# Side-chain swaps in a minibinder against a Fido domain-containing protein

The target was a Fido domain-containing protein from the Terrabacteria group.

Target sequence: MERYSHALELLDAYDHQNMTRPKGNEATYILTYEECRRVIDSMQFADSSSLFGNEKDESFKGSIGAVYQSFGGMDLYPSLEEKAENLLYFITKNYSFTDGNKRIAATIFLYFLDKNNILFQNGVKLINDHTLVALTIMIAESNPEEKEMMISVIMNCLQ

Starting binder: DPTDTIRELAEIIARLYPGRGRIASELIERLYDLADSIESEEDKLRAFASDNGSSSSSFSFSLF

Predicted complex (target, then binder):
């Protein structure tokens, strides 16, 4: 937990120099694949494993894109919470990397919450580190038929 | 403790699905078994490290 928290702090300092936050005319910050790749690159720099964060296929880009899908002009995941919980689920389940899948999923999830200004509420983290670790482990071990239960548990932890 | 938190997640599922079907009941059981399995492996690593004079605290992050 401390290792990914430290990497997130480094990334936050770096990205605040180079990023603009969405104006108030959008419901959510639009997280791009390139932005996520920069997060992962920052984690790779801090990690000693040469296998960390190497993508096996195109599925990571697909995971990011899926969160922002719309049909008939309506977002598939219209709320911040729905986007966040599906982001965590997709990255964890798709297992897109040779190493670091759970840590990357957790970090990108926290990054999304931070960019949407909901990571902290009155100075208190919305979700504690132990809960987030446990969620990623549960999701990783889950069967696809259990997705709706996974989403419900994540939503419960965000309230 | 991450294994205690996994058990807490199982309790959340039980609360959200009080009339639970087979899928929910099996998932709850799997989560308890998973937590027990992780604790057993941590206990084995801790015992090994104690025999060799090493700290066992570094093994707690094997979940991550």
């Amino acid at each position: 937990m401390e290792r990914y928290s430290h990497a997130l702090e480094l990334l936050d300092a770096y990205d605040h120099q180079n990023m603009t936050r969405p104006k108030g005319n959008e419901a959510t910050y639009i997280l791009t694949y390139e932005e996520c790749r920069r997060v992962i690159d920052s984690m790779q720099f801090a990690d000693s494993s040469s296998l960390f964060g190497n993508e096996k296929d195109e599925s990571f880009k697909g995971s990011i894109g899926a969160v922002y899908q719309s049909f008939g002009g309506m977002d598939l995941y219209p709320s911040l919470e729905e986007k966040a919980e599906n982001l965590l689920y997709f990255i964890t389940k798709n297992y897109s990397f040779t190493d670091g899948n759970k840590r990357i999923a957790a970090t990108i999830f926290l990054y999304f919450l931070d960019k949407n200004n909901i990571l902290f509420q009155n100075g208190v983290k919305l979700i504690n580190d132990h809960t987030l670790v446990a969620l990623t482990i549960m999701i990783a071990e889950s069967n696809p038929e259990e997705k709706e239960m996974m989403i419900s548990v994540i939503m419960n932890c965000l309230q | 403790d991450p294994t205690d938190t996994i058990r807490e997640l199982a309790e959340i599922i039980a609360r959200l699905y009080p009339g639970r079907g087979r899928i929910a009941s099996e998932l709850i059981e799997r989560l308890y078994d998973l937590a027990d399995s992780i604790e057993s492996e941590e206990d084995k690593l801790r015992a090994f490290a104690s025999d060799n004079g090493s700290s066992s605290s570094s093994f707690s992050f094997s979940l991550f």

Every structure and binding outcome you will meet here came from computation, and none was measured.

## Trial 1: S58D+F64L

The binder with S58D+F64L was predicted to outbind the starting design. At the binder's tail, Phe64 had rested against the target's Lys102, Arg103, Ala106 and Val133; the smaller Leu64 kept Arg103 and Val133 and reached Thr136. Position 58, in helix 3, made no lasting contact either way. We could not split the credit, and both swaps entered the template, our name for the best design so far.

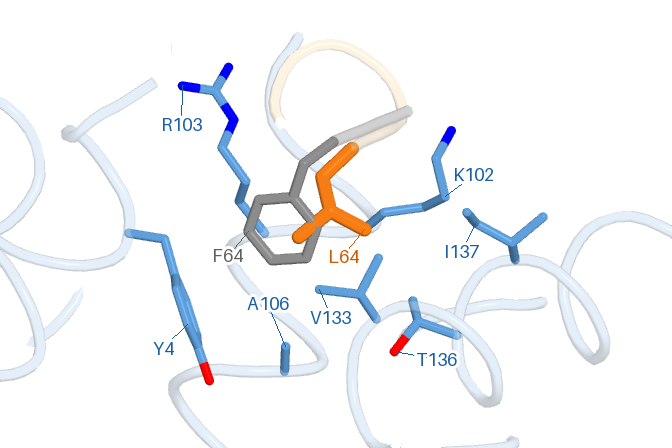
F64L near the target's Arg103, Val133 and Thr136, with the old side chain gray, the new one orange and target residues blue. Dashes in these pictures mark polar contacts in a single prediction; the description keeps to bonds found in a majority of the models.

## Trial 2: I13V+A24W

The binder bearing I13V+A24W was expected to stick far worse than the template. Ile13, in helix 1, had leaned on the target's Val153, while Ala24, in helix 2, grazed its Met149. The variant could not be placed reliably. Tryptophan may have been too bulky, but this pair alone could not tell us.

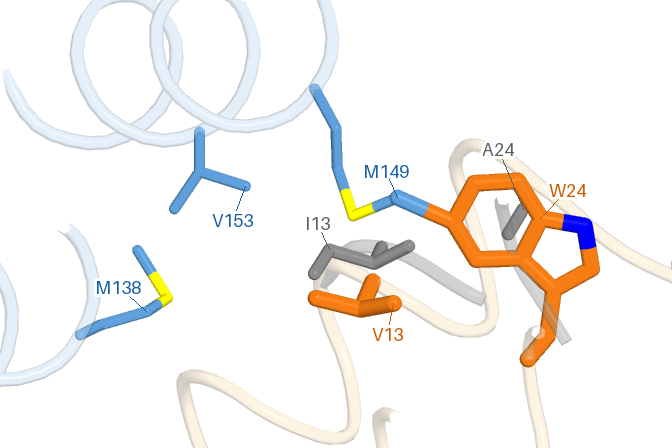
I13V and A24W with the target's Met138, Met149 and Val153.

## Trial 3: I13Y

After I13Y, the modelled interface was plausibly far less stable. Again there was no trustworthy arrangement to inspect. My inference is that a large ring with a polar hydroxyl did not fit where isoleucine had met the target's Val153.

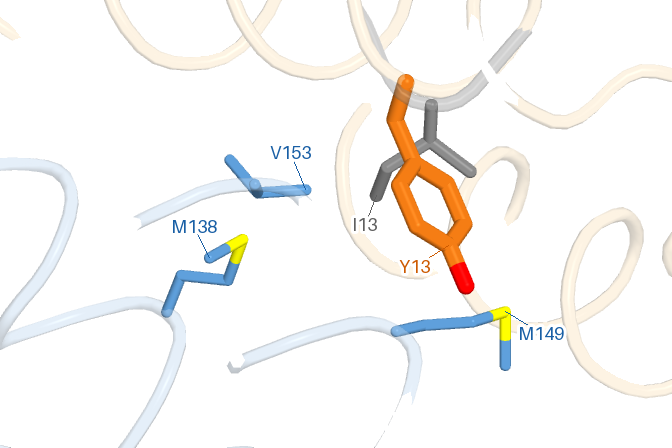
I13Y laid onto the earlier pose, beside the target's Met138, Met149 and Val153.

## Trial 4: P2L

P2L yielded a tighter predicted binder, and joined the template. At the start of helix 1, proline had only brushed the target's Val133 and Ala134. Leucine settled against both, probably covering that nonpolar patch better with its longer reach. The binder's Ala24 also closed in on the target's Met149.

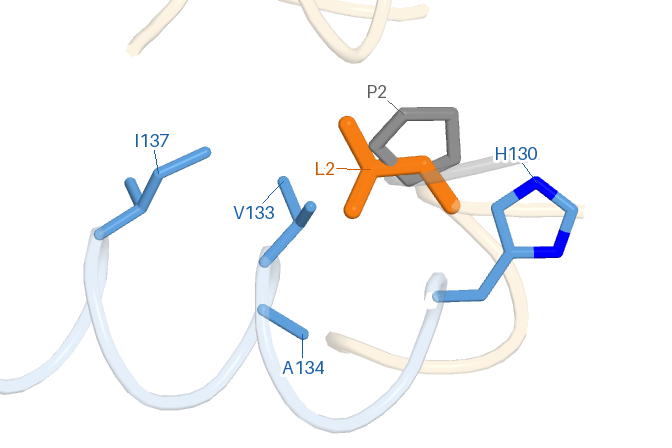
P2L with the target's His130, Val133, Ala134 and Ile137.

## Trial 5: S60L

The bottom line on S60L was improved predicted binding, so it was carried forward. Ser60, in helix 3, had skimmed the target's Val133; leucine lay against Asp129 and His130, presumably burying more surface. The binder's Ser57 gained a hydrogen bond to Asp129, Leu64 took over the target's Ile137 from Leu63, and Ala24 eased away from Met149.

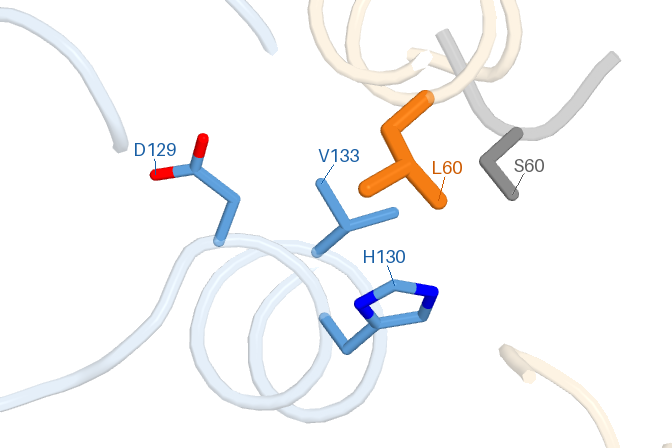
S60L with the target's Asp129, His130 and Val133.

## Trial 6: A24F+L34F

On this prediction, A24F+L34F would make binding far weaker. Both helix 2 residues had made only glancing contacts. Now Phe24 met the target's Glu146 and Met149, and Phe34 met its Ile137. But look at the neighbours: the binder's Ile23 lost Met149, and Leu27 lost Met150. One or both rings may have propped the helix away.

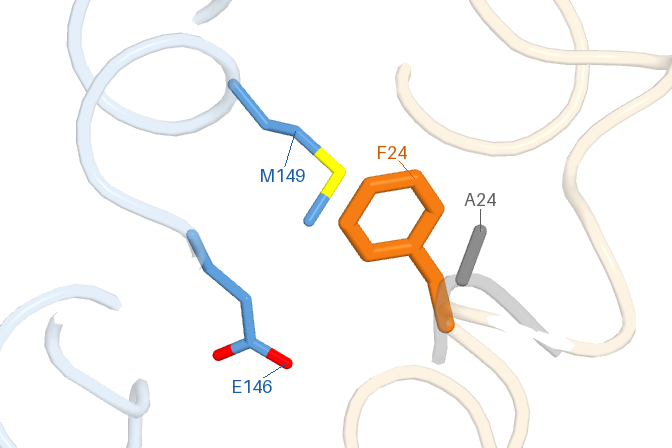
A24F near the target's Glu146 and Met149, with the old binder laid onto the new pose.

## Trial 7: L2P+L64F

The binder with L2P+L64F was predicted to underperform the template by a wide margin. Pro2 gave up the target's Val133 and Ala134 and merely grazed His130. Phe64 gained the target's Ala106 but lost Ile137, and the binder's Ser57 and Leu60 both left Asp129. Since leucine had helped at position 2, its removal probably explained part of the drop.

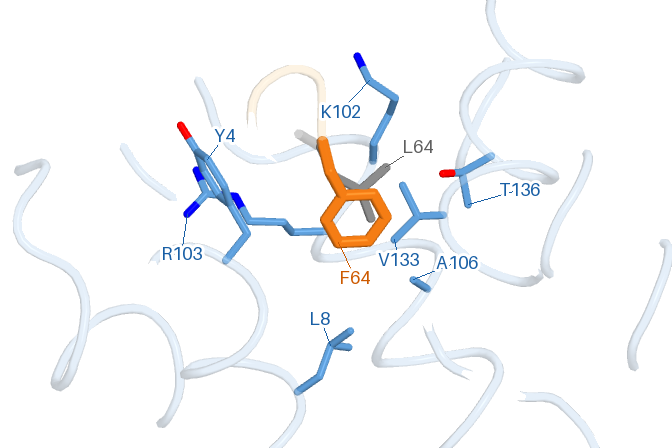
L64F with target residues including Lys102, Arg103, Ala106 and Val133.

## Trial 8: F61L+L64F

The binder bearing F61L+L64F was expected to stick about as well as the template, which stayed unchanged. Phe61, in helix 3, had covered the target's Asp129, Leu132 and Val133; leucine only brushed Arg3 and Tyr4. Meanwhile Phe64 gave up the target's Ile137 but added Tyr4, Leu8 and Ala106. Perhaps one ring made up for losing the other.

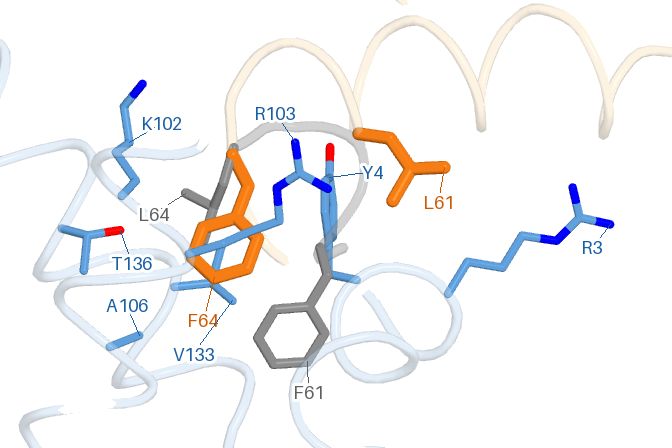
F61L and L64F with target residues including Arg3, Tyr4, Arg103 and Val133.

## Trial 9: L34I+S56E

After L34I+S56E, the modelled interface was plausibly more stable, and both swaps were kept. Leu34 had skimmed the target's Ile137 and Glu141, whereas isoleucine sat firmly against Glu141. In helix 3, Ser56 had lacked a regular partner, and the longer glutamate hydrogen-bonded to the target's His130. Either change could have supplied the gain.

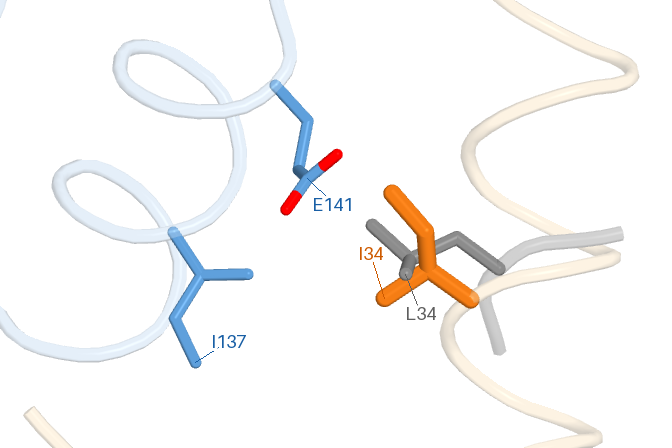
L34I with the target's Ile137 and Glu141.

## Trial 10: I13V

I13V yielded a binder predicted to be roughly equivalent to the template, so isoleucine stayed. One carbon shorter, valine only just reached the target's Val153, and the binder's Arg30 traded its hydrogen bond to the target's Glu141 backbone for simple contact. Now recall trial 2: with valine tolerated here, Trp24 became the likelier cause of that drop.

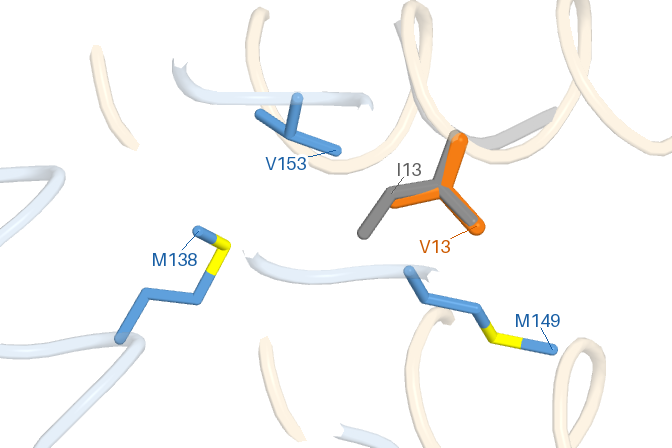
I13V with the target's Met138, Met149 and Val153.

## Trial 11: T5I+L64F

The bottom line on T5I+L64F was poorer predicted binding. In helix 1, Ile5 kept threonine's contacts with the target's His130 and Ala134 but lost Thr131. Leu64 had touched the target's Lys102, Arg103, Val133, Thr136 and Ile137, with a backbone hydrogen bond to Lys102; Phe64 met only Tyr4. That displaced tail may have been costly, though neither swap was isolated.

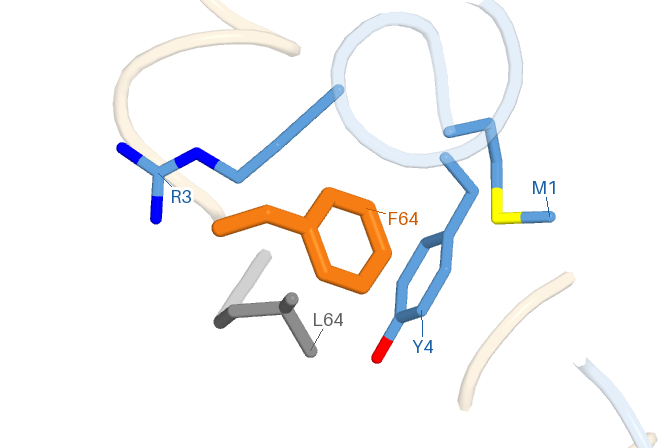
L64F near the target's Met1, Arg3 and Tyr4, with the old binder laid onto the new pose.

## Trial 12: I12L

On this prediction, I12L would make binding essentially no different, and it was not adopted. Either isomer lay against the target's Val153 and Asn156, suggesting that branching mattered little here. Along helix 1, Leu16 gained the target's Asn156 while Leu9 lost its Met138.

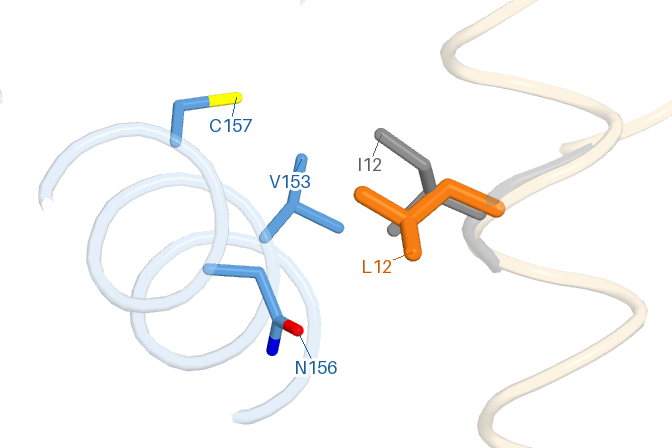
I12L with the target's Val153, Asn156 and Cys157.

## Trial 13: T5Y+I13L+L27H

The binder with T5Y+I13L+L27H was predicted to fall far short of the template. Tyr5 lost the target's Ala134, and Leu13 moved from Val153 to Met138 and Met150. In helix 2, His27 lost leucine's contact with the target's Met149 but hydrogen-bonded to Glu146 and the Met138 backbone. Burying a polar ring among methionines might have cost more than those bonds returned, although any of the swaps could have been responsible.

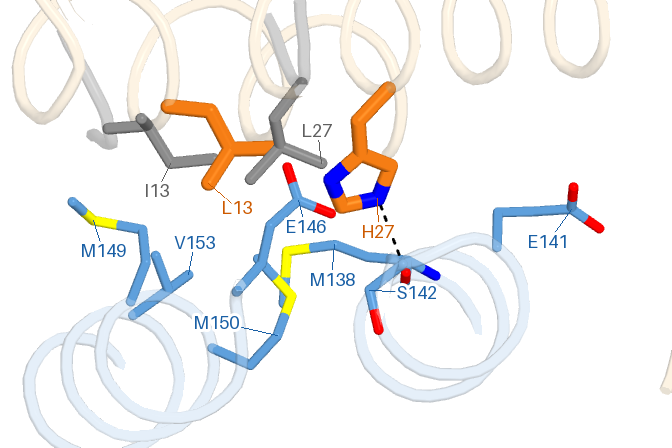
I13L and L27H with target residues including Met138, Glu146, Met150 and Val153.

## Trial 14: L63M

The binder bearing L63M was expected to stick about as well as the template, and leucine remained. Leu63, late in helix 3, no longer held the target consistently. Methionine just skimmed the target's Val133 and Ile137, apparently too lightly to matter.

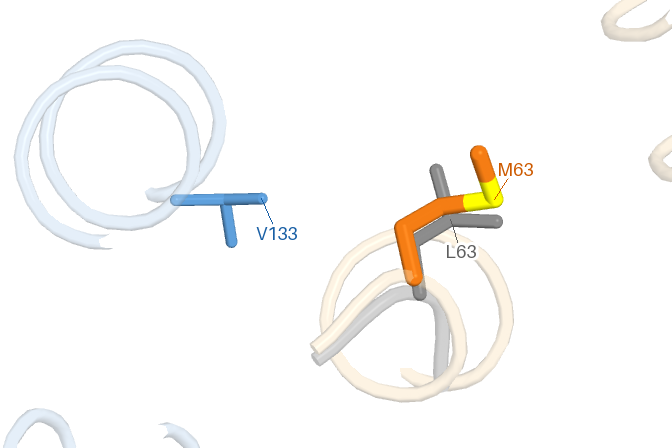
L63M with the target's Val133.

## Trial 15: S37R+S54L+S55T

After S37R+S54L+S55T, the modelled interface was plausibly more stable, and all three entered the template. None of these serines had engaged the target. Afterwards, neither did Arg37 in helix 2 nor Thr55 in the loop before helix 3, while neighbouring Leu54 only grazed the target's Arg3. The contacts did not explain this gain.

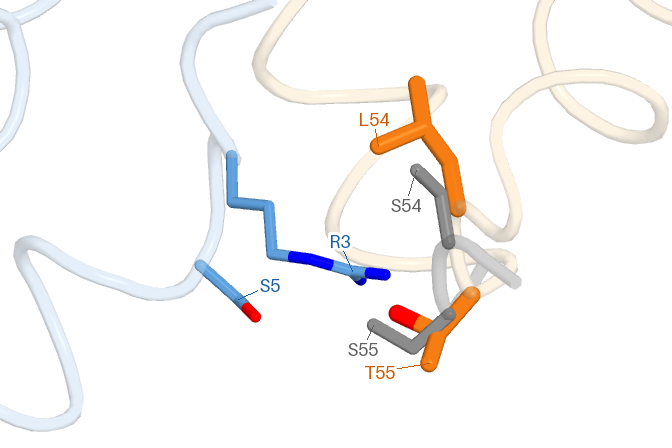
S54L and S55T with the target's Arg3 and Ser5.

## Trial 16: L60M+F61L

L60M+F61L yielded a looser predicted binder. Met60 kept the target's His130 but let go of Asp129, and Leu61 left phenylalanine's place on Asp129 and Leu132 for Tyr4 and Ser5. The binder's Thr5 also lost His130. Together, the swaps seemed to weaken helix 3's hold around Asp129.

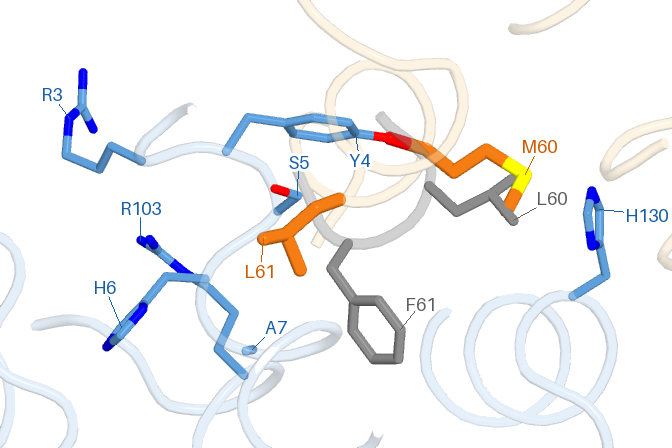
L60M and F61L with target residues including Tyr4, Ser5 and His130.

## Trial 17: L60M+F61E

The bottom line on L60M+F61E was much poorer predicted binding. The binder shifted, and both positions lost their hold on the target's Asp129, His130 and Leu132. Only position 61 differed from the previous trial, so glutamate suited it less than leucine. Its negative charge was presumably unwelcome beside the acidic Asp129 and nonpolar Leu132.

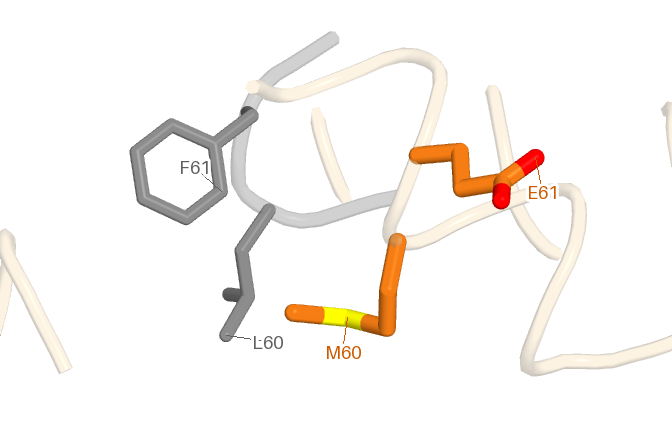
L60M and F61E, with the old binder laid onto the new pose and no target residue near enough to draw.

## Trial 18: S62M

On this prediction, S62M would leave binding about the same, so the template stood. Neither serine nor methionine engaged the target from this spot in helix 3, although the binder's Thr5 lost the target's Thr131. The extra nonpolar surface apparently had nothing to cover.

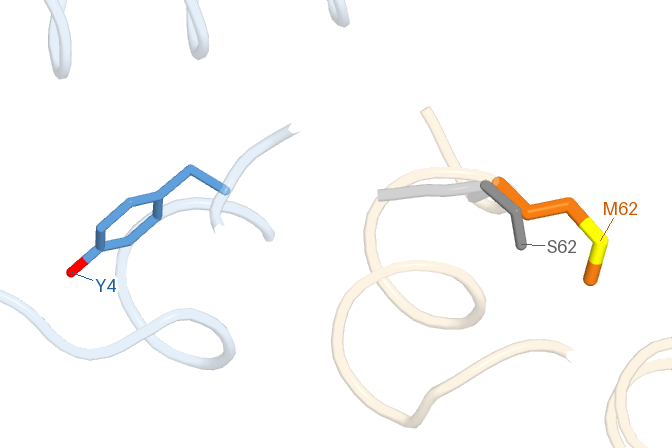
S62M with the target's Tyr4.

## The resulting design

The best design came from trial 15 and carried P2L+L34I+S37R+S54L+S55T+S56E+S58D+S60L+F64L. It was predicted to bind far better than the start, with a confidently modelled interface.

Final binder: DLTDTIRELAEIIARLYPGRGRIASELIERLYDIADRIESEEDKLRAFASDNGLTESDFLFSLL

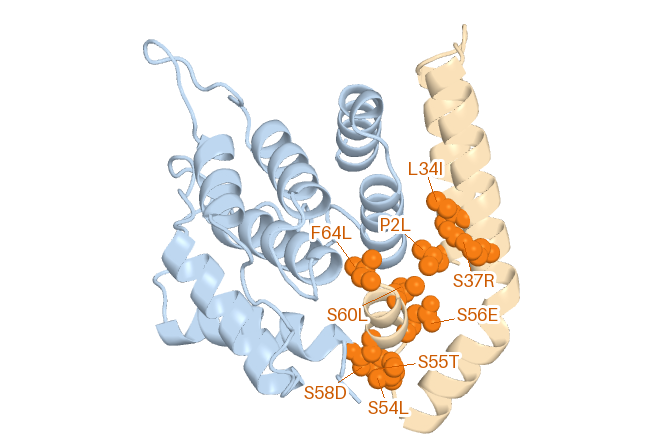
The final complex, with the target pale blue, the binder pale orange and the changed side chains as orange spheres.

## What the predictions favored

So what did this target want? The predictions favored mostly medium-sized nonpolar side chains along its helices. The binder's Leu2, Thr5, Ile6 and Leu9 gathered around the target's Ala134, and Ile12, Ile13 and Leu16 around Val153. Binder residues Tyr17, Ile23, Ala24 and Leu27 covered Met149, Leu31 met Met138, and Ile34 met Glu141. Further along, Leu60 and aromatic Phe61 held the target's Asp129 region, while Leu64 sat between Lys102 and Ile137. Leucine at binder positions 2 and 60 had the clearest support, each having helped alone.

Polar partners completed the modelled interface: the binder's Arg30 formed a salt bridge with the target's Glu146, and its Tyr17, Glu56, Ser57 and Asp58 hydrogen-bonded to Ser152, His130, Asp129 and Ser5, respectively.

The predictions argued against tyrosine at binder position 13, glutamate at 61, a return to proline at 2 and, less certainly, large rings at 24. They favored side chains that filled the available space without disturbing their neighbours' contacts.